The target, an FkbM family methyltransferase from Bacteroidaceae: MEKIEKCYRVLTMEQDLRSPHHYLDSIEEVKGKTFVDVGSAEGFTSLEVIEKASHIYLFEQDTLWIEALNATFEPWKDKVSIIPKYVSNNNSEQEITLDTFFQDKDKKQLFIKMDIEGAERYALQGSKNLFENCNLQFAICTYHGNDNIVVPNILREYGCKFTEQFGFFRHQLRSVVARGSSKSL

The starting design, a 66-residue minibinder: MATREEKRNERILALMAPLIARMIKRNHPELSEEEKVEKFRELYERLKERVEAGDDSVLLEIFRLA

Predicted starting complex, target first:
């Protein structure tokens, strides 16, 4: 298989709506909302929804990724904010909670995507006020470590309504992405 | 060893390739799979060539053409 053809086929297989790894069924899900892209170095989902979202916040601290993101999103720089901090349960020079970040910002309708390779639990701990008191939807990776247990338990504690997308790995079903909404939505 | 500029360009390509693939599939359901692969090849090669030449202005053009 030619290198370009293989690239196209791999990408379209990963993007298939039957894949447990998809974060959106349609870009219409983010229409008019503030899209929050937590921890994904790639920024692909944010770029896909750029013309539907009202504003985008991208959290990335790797300087090479930030350079690529700035270049890629330049045509939409008035609606995209690239935040050079790691989203967690702590506030420091390098880390921020989403609760702190959104204290002085429009949070009427949020869509939050989280894929931070097992650190989703800490980002969620720092987002308690948002998840409990604001209208939001989410798509959160549960694939890494024991996030298939920890992340759903936090979401239940926050009163969220959600479903889980399952994949079959090593003869076991495993939660891959949790998708849902806050209780106030 | 890749330079800083080469690493930056690789990341731009990593952002844009999955977008091009998704937009072709979404915007051109009438194309055969072979035709979609050719459209992807054309847009990706154009993107790669111009980004590597330091021309980031192509990013919006590719976004609109997909």
């Amino acid at each position: 298989m030619e290198k370009i053809e293989k690239c196209y086929r791999v990408l379209t297989m990963e993007q298939d709506l039957r894949s447990p790894h998809h974060y959106l069924d349609s870009i219409e899900e983010v229409k008019g909302k503030t899209f929050v892209d937590v921890g994904s170095a790639e920024g692909f989902t944010s770029l896909e929804v750029i013309e539907k979202a009202s504003h985008i916040y991208l959290f990335e601290q790797d300087t090479l990724w930030i350079e690529a993101l700035n270049a890629t999103f330049e045509p939409w720089k008035d609606k995209v904010s690239i935040i050079p901090k790691y989203v967690s349960n702590n506030n420091s020079e390098q880390e921020i909670t989403l609760d702190t970040f959104f204290q002085d910002k429009d949070k009427k309708q949020l869509f939050i995507k989280m894929d931070i390779e097992g650190a989703e639990r800490y980002a969620l701990q720092g987002s308690k006020n948002l998840f409990e008191n604001c209208n939001l939807q989410f798509a959160i990776c549960t694939y890494h470590g024991n996030d298939n247990i920890v992340v759903p338990n936090i979401l239940r504690e926050y009163g969220c309504k959600f479903t889980e997308q399952f994949g079959f790995f090593r003869h076991q079903l495993r939660s891959v992405v949790a998708r849902g909404s806050s209780k106030s939505l | 060893m890749a330079t800083r500029e080469e690493k930056r360009n690789e990341r731009i390509l990593a952002l844009m390739a999955p977008l091009i693939a998704r937009m072709i599939k979404r915007n051109h359901p009438e194309l055969s799979e072979e035709e979609k692969v050719e459209k992807f090849r054309e847009l990706y090669e154009r993107l790669k060539e111009r980004v590597e030449a330091g021309d980031d202005s192509v990013l919006l053009e590719i976004f609109r053409l997909a």

The site was mostly helical. The binder's first helix ran from target Leu64 and Trp65 past Phe44 to Gln15, its second covered Ile4 and Tyr8, and its third lay against Thr72, Pro75 and Trp76. Target glutamates bordered these largely hydrophobic patches.

All structures and binding changes here were predicted by computer, not observed in experiments. Each mutant was made from and compared with the template, the best design up to that point.

## Mutant 1

With the swaps K25R, D56N and L65A, predicted binding improved. Binder Lys25 had only grazed the target, whereas Arg25 lay against target Thr12 and hydrogen-bonded to its backbone. Arginine's longer reach is a plausible explanation, since binder positions 56 and 65 made little or no contact, but the swap was not tested alone. This mutant became the template.

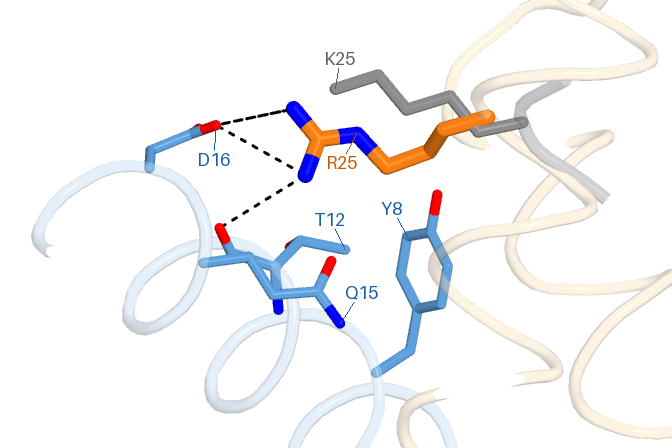
K25R near target Thr12 and Asp16, with the old side chain gray, the new one orange and target residues blue. The close-ups each come from a single predicted structure, whose polar contacts are dashed; the text goes by what most predictions agree on, which may be fewer bonds.

## Mutant 2

R4T, A21G and R25Q together ranked far worse. In the template, binder Arg4 formed a salt bridge with target Glu67, Ala21 touched target Tyr8, and Arg25 held the backbone of target Thr12. Shorter side chains may have lost these contacts, but the model could not place the mutant reliably.

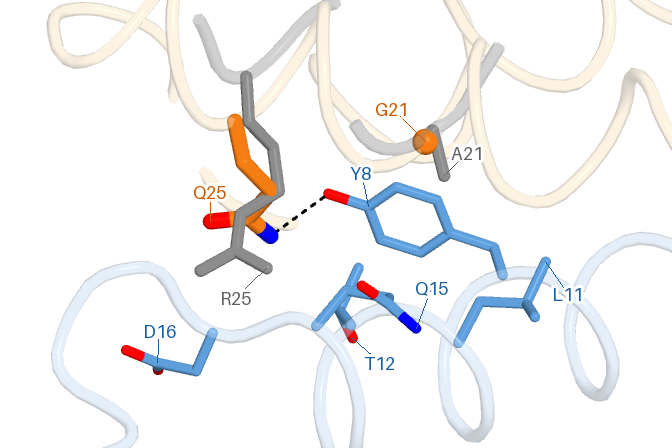
R25Q and A21G beside target Tyr8, Thr12 and Gln15.

## Mutant 3

Predicted affinity fell sharply with R8N, L15H and R26I, and no dependable structure emerged. Binder Leu15 had nestled among target Trp65, Leu69 and Thr72, where a polar histidine would probably fit poorly. The swaps also removed binder Arg8, which had leaned on target Glu67 and Ala68, and Arg26, the salt-bridge partner of target Glu48.

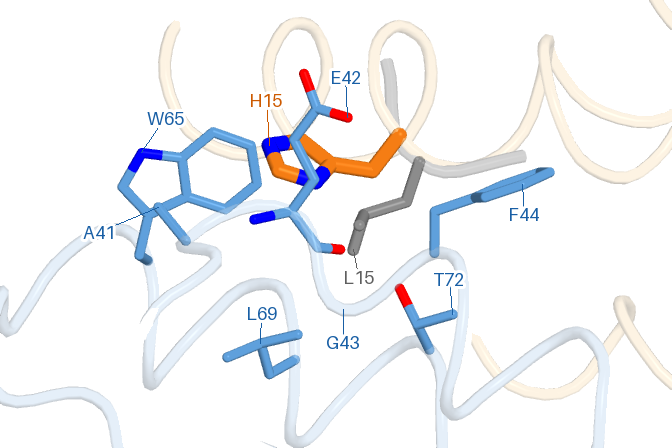
L15H laid onto the template's pose, among target Trp65, Leu69 and Thr72.

## Mutant 4

R8D, R26H and E33M were predicted to destabilize the complex greatly. With the binding geometry uncertain, only the template offered clues. Binder Asp8 would bring a negative charge near target Glu67, while His26, usually neutral, would be a weak partner for target Glu48. Binder Glu33 had made little contact.

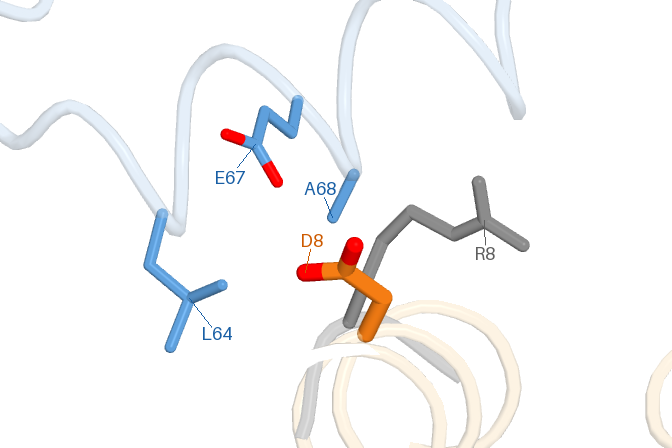
R8D overlaid on the template's pose, near target Leu64, Glu67 and Ala68.

## Mutant 5

The mutant carrying R4T, A21G and Y44F was far less likely to bind, by the model, which found no convincing placement. Binder Tyr44 had rested on target Ile4, and phenylalanine kept its ring. Suspicion therefore fell on the swaps shared with mutant 2: threonine cannot form a salt bridge, and glycine tends to loosen helices. Their effects could not be separated.

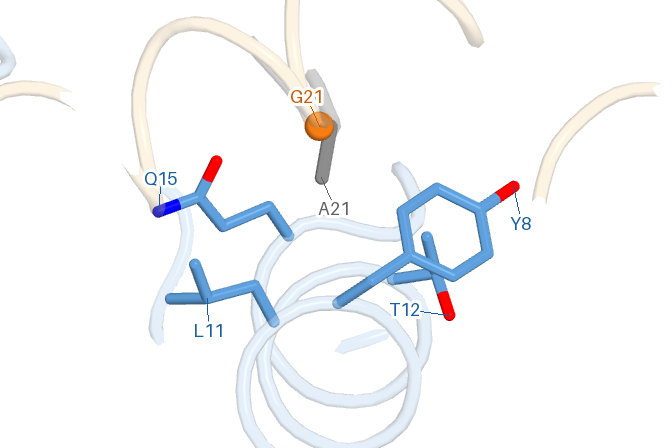
A21G facing target Tyr8 and Leu11.

## Mutant 6

Combining K7Q, R8G and A21F strongly reduced predicted binding and left the pose unresolved. Binder Lys7 and Arg8 had covered target Leu64, Glu67 and Ala68. Glycine removed one of those side chains entirely, and a phenyl ring may have been too large for the space binder Ala21 occupied beside target Tyr8.

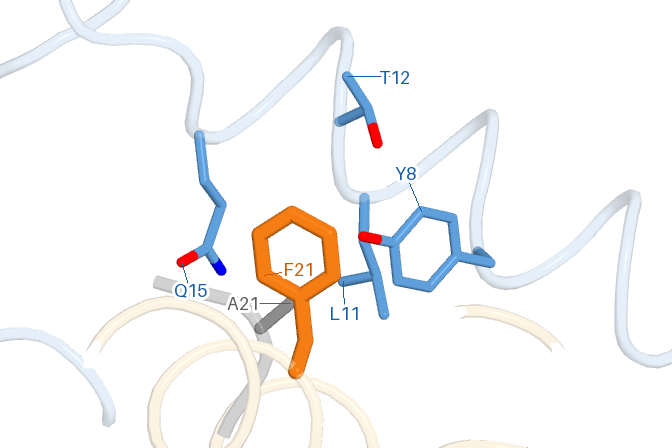
A21F next to target Tyr8, Leu11 and Thr12.

## Mutant 7

M16F, L19F and F63H ranked worse. Binder Phe16 settled against target Leu47 and Thr72, and His63 hydrogen-bonded to the Leu47 backbone. However, binder position 19 lost target Glu48, position 63 lost Glu51, and binder Leu15 shifted off target Gly43 and Trp65. The added bulk may have disturbed the first helix, outweighing the new contacts.

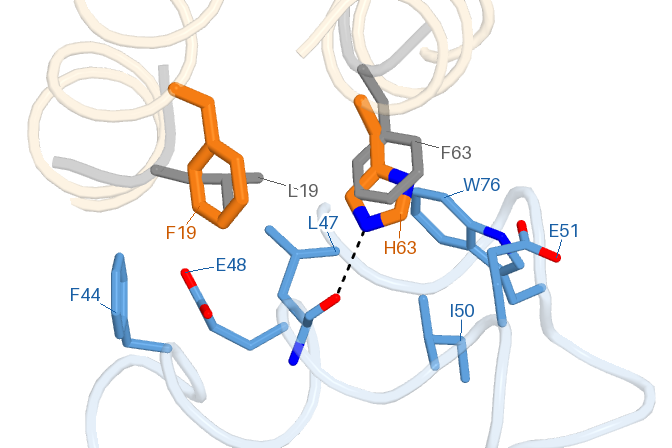
F63H and L19F around target Phe44, Leu47 and Trp76.

## Mutant 8

Predicted affinity fell with R11L, R26N and R64Y. Binder Leu11 gained contact with target Leu69 and Thr72, but salt bridges disappeared: binder Asn26 no longer reached target Glu48, and Tyr64 offered target Glu51 a hydrogen bond instead. The extra hydrophobic packing apparently did not repay the lost charge pairing.

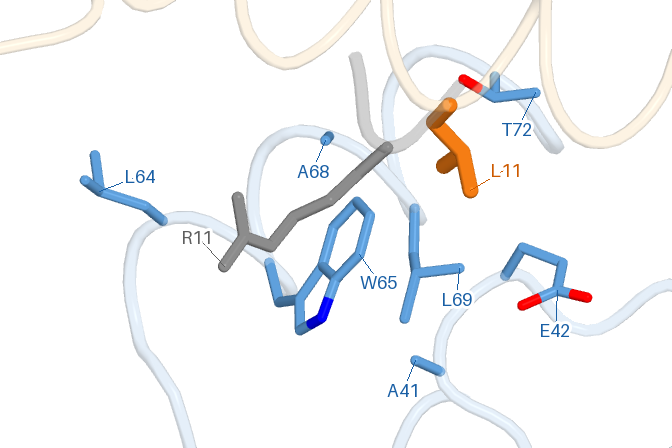
R11L among target Trp65, Ala68 and Leu69.

## Mutant 9

P18F, L19F and K36Q brought a large drop in predicted binding. Binder Phe18 kept proline's partners and Gln36 added a hydrogen bond to target Tyr8, so the contacts did not explain the size of the loss. As in mutant 7, Phe19 came with binder Leu15 leaving target Gly43 and Trp65, perhaps through crowding.

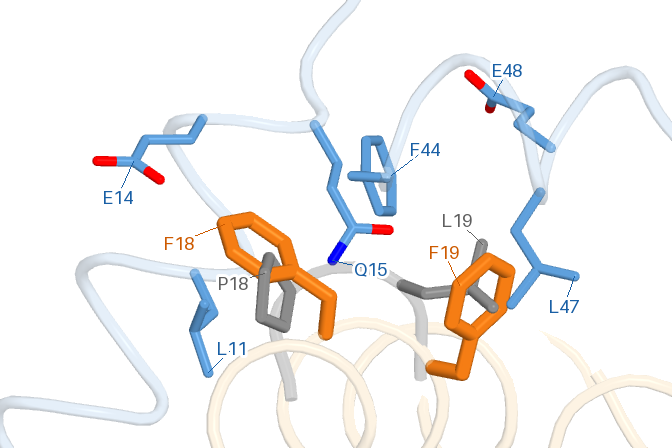
P18F and L19F against target Leu11, Gln15 and Phe44.

## Mutant 10

R25K, S57E and F63H were predicted to destabilize the complex. Returning to lysine cost binder position 25 its hydrogen bond to target Thr12, supporting the interpretation of mutant 1. Binder His63 exchanged target Glu51 for Leu47, this time without a hydrogen bond, and binder Glu57 had no lasting contact.

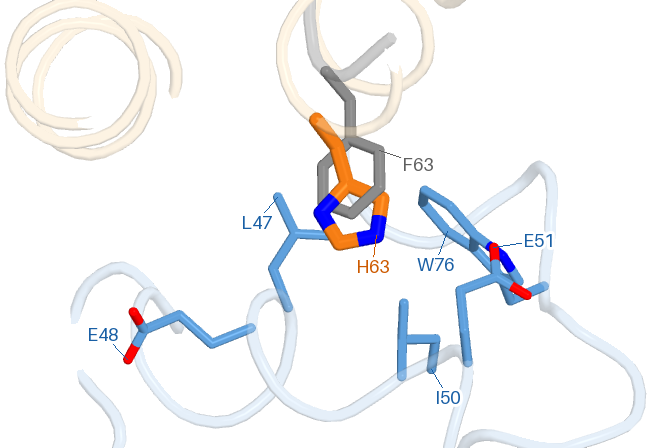
F63H beside target Leu47, Ile50 and Trp76.

## Mutant 11

By the model, R8Y, L19I and F40I made the design less likely to bind. Binder Phe40 had spanned target Ile4, Cys7, Tyr8 and Leu11, but isoleucine reached only Tyr8. Binder Ile19 likewise kept only target Phe44. The pose shifted, separating binder Arg4 from its salt-bridge partner, target Glu67. Isoleucine, branched close to the backbone, seemed unable to cover either patch.

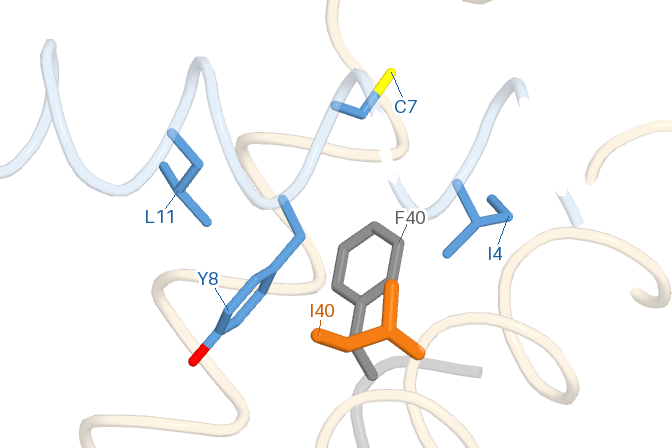
F40I opposite target Ile4, Cys7, Tyr8 and Leu11.

## Mutant 12

Predicted binding was reduced by R11S, I12L and A21L. Binder Leu21 gained target Leu11 and Thr12, but binder Ser11 and Leu12 touched only target Trp65, giving up Leu64, Ala68 and Ala71 between them. Binder Arg8 also came away from the target, suggesting that this end of the helix had loosened.

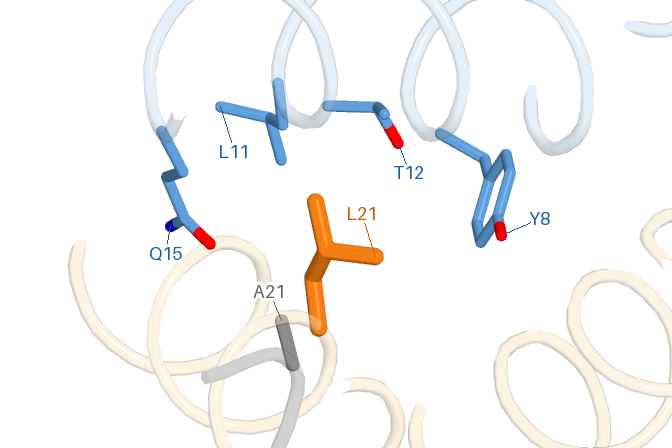
A21L near target Tyr8, Leu11 and Thr12.

## Mutant 13

R46E, L59F and F63H ranked far better. Where binder Leu59 had touched only target Thr72, Phe59 spread across Ala71, Thr72 and Pro75. Binder His63 hydrogen-bonded to the backbone of target Leu47 while retaining Ile50, Glu51 and Trp76, and binder Glu46 stayed off the interface. Because F63H had also appeared in two poorer mutants, the broad ring of Phe59 was the likelier contributor, possibly together with histidine. All three swaps entered the template.

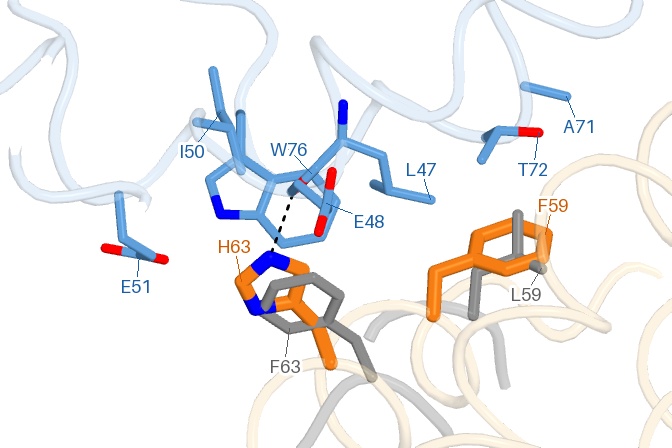
F63H and L59F with target Leu47, Ala71, Thr72 and Trp76.

## Mutant 14

Predicted affinity rose with L13F, N56F and S57E. Binder Asn56 had hydrogen-bonded to target Glu74, whereas Phe56 lay across Ala71 and Glu74, plausibly extending the third helix's hydrophobic face. Binder Phe13 and Glu57 made no persistent contact, though indirect effects remained possible. Elsewhere, binder Arg25 gained a salt bridge to target Asp16. This mutant was kept as the template.

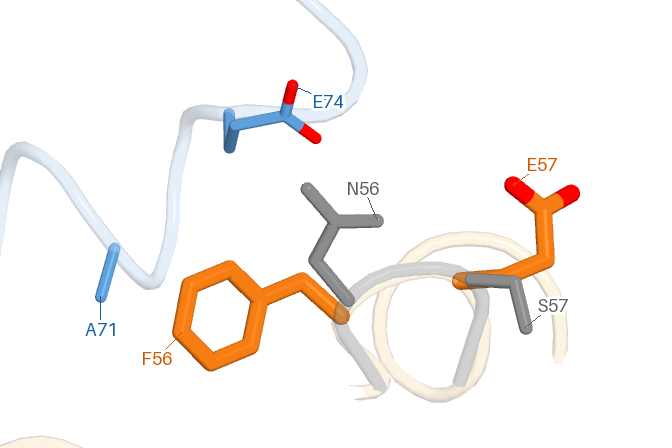
N56F and S57E, shown with target Ala71 and Glu74.

## Mutant 15

M16K, A21I and L60H were predicted to destabilize the complex severely. Binder Ile21 and His60 kept their predecessors' partners, so contacts alone explained little, although binder Arg25 lost a hydrogen bond to target Gln15. Chemical mismatch was a possible cause: charged Lys16 now met target Leu47, and polar His60 replaced leucine against target Pro75 and Trp76.

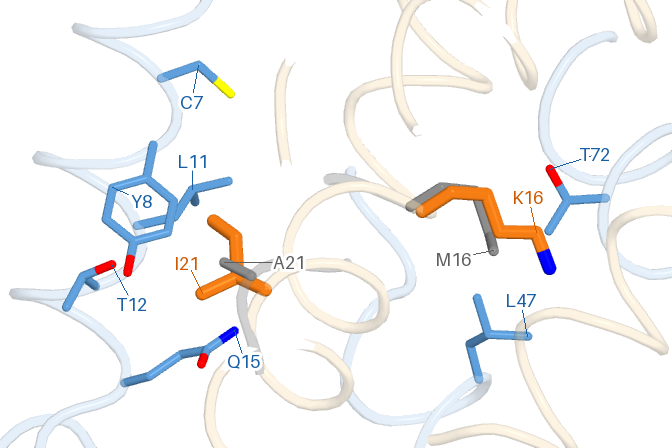
A21I and M16K with target Tyr8, Leu11 and Leu47.

## What the target wants

The best design was mutant 14, which carried L13F, K25R, R46E, D56F, S57E, L59F, F63H and L65A and ranked far better than the start: MATREEKRNERIFALMAPLIARMIRRNHPELSEEEKVEKFRELYEELKERVEAGDFEVFLEIHRAA

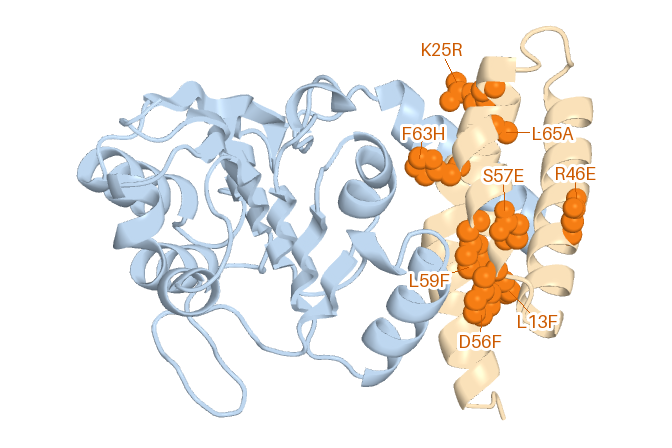
The final complex, with the target pale blue, the binder pale orange and side chains changed from the start as orange spheres.

The predictions favored a hydrophobic center on the binder, with Leu15, Pro18 and Leu19 around target Phe44, and small Ala21 and broad Phe40 against target Tyr8 and Leu11. On the third helix, they favored Phe56, Phe59 and Leu60 over the target stretch from Ala71 to Trp76. Binder His63 appeared in better designs only alongside Phe59 and Glu46.

Around this center, the model preferred long, positive side chains: binder Arg4, Arg8 and Arg11 along the target helix bearing Glu67, Arg22 at target Glu48, and Arg25 at target Thr12, Gln15 and Asp16.

The predictions argued against removing interface arginines, putting glycine in the first helix, enlarging binder positions 18, 19 or 21, shrinking Phe40, or making positions 15, 16 or 60 polar. Since swaps always came in groups, each of these preferences is an inference.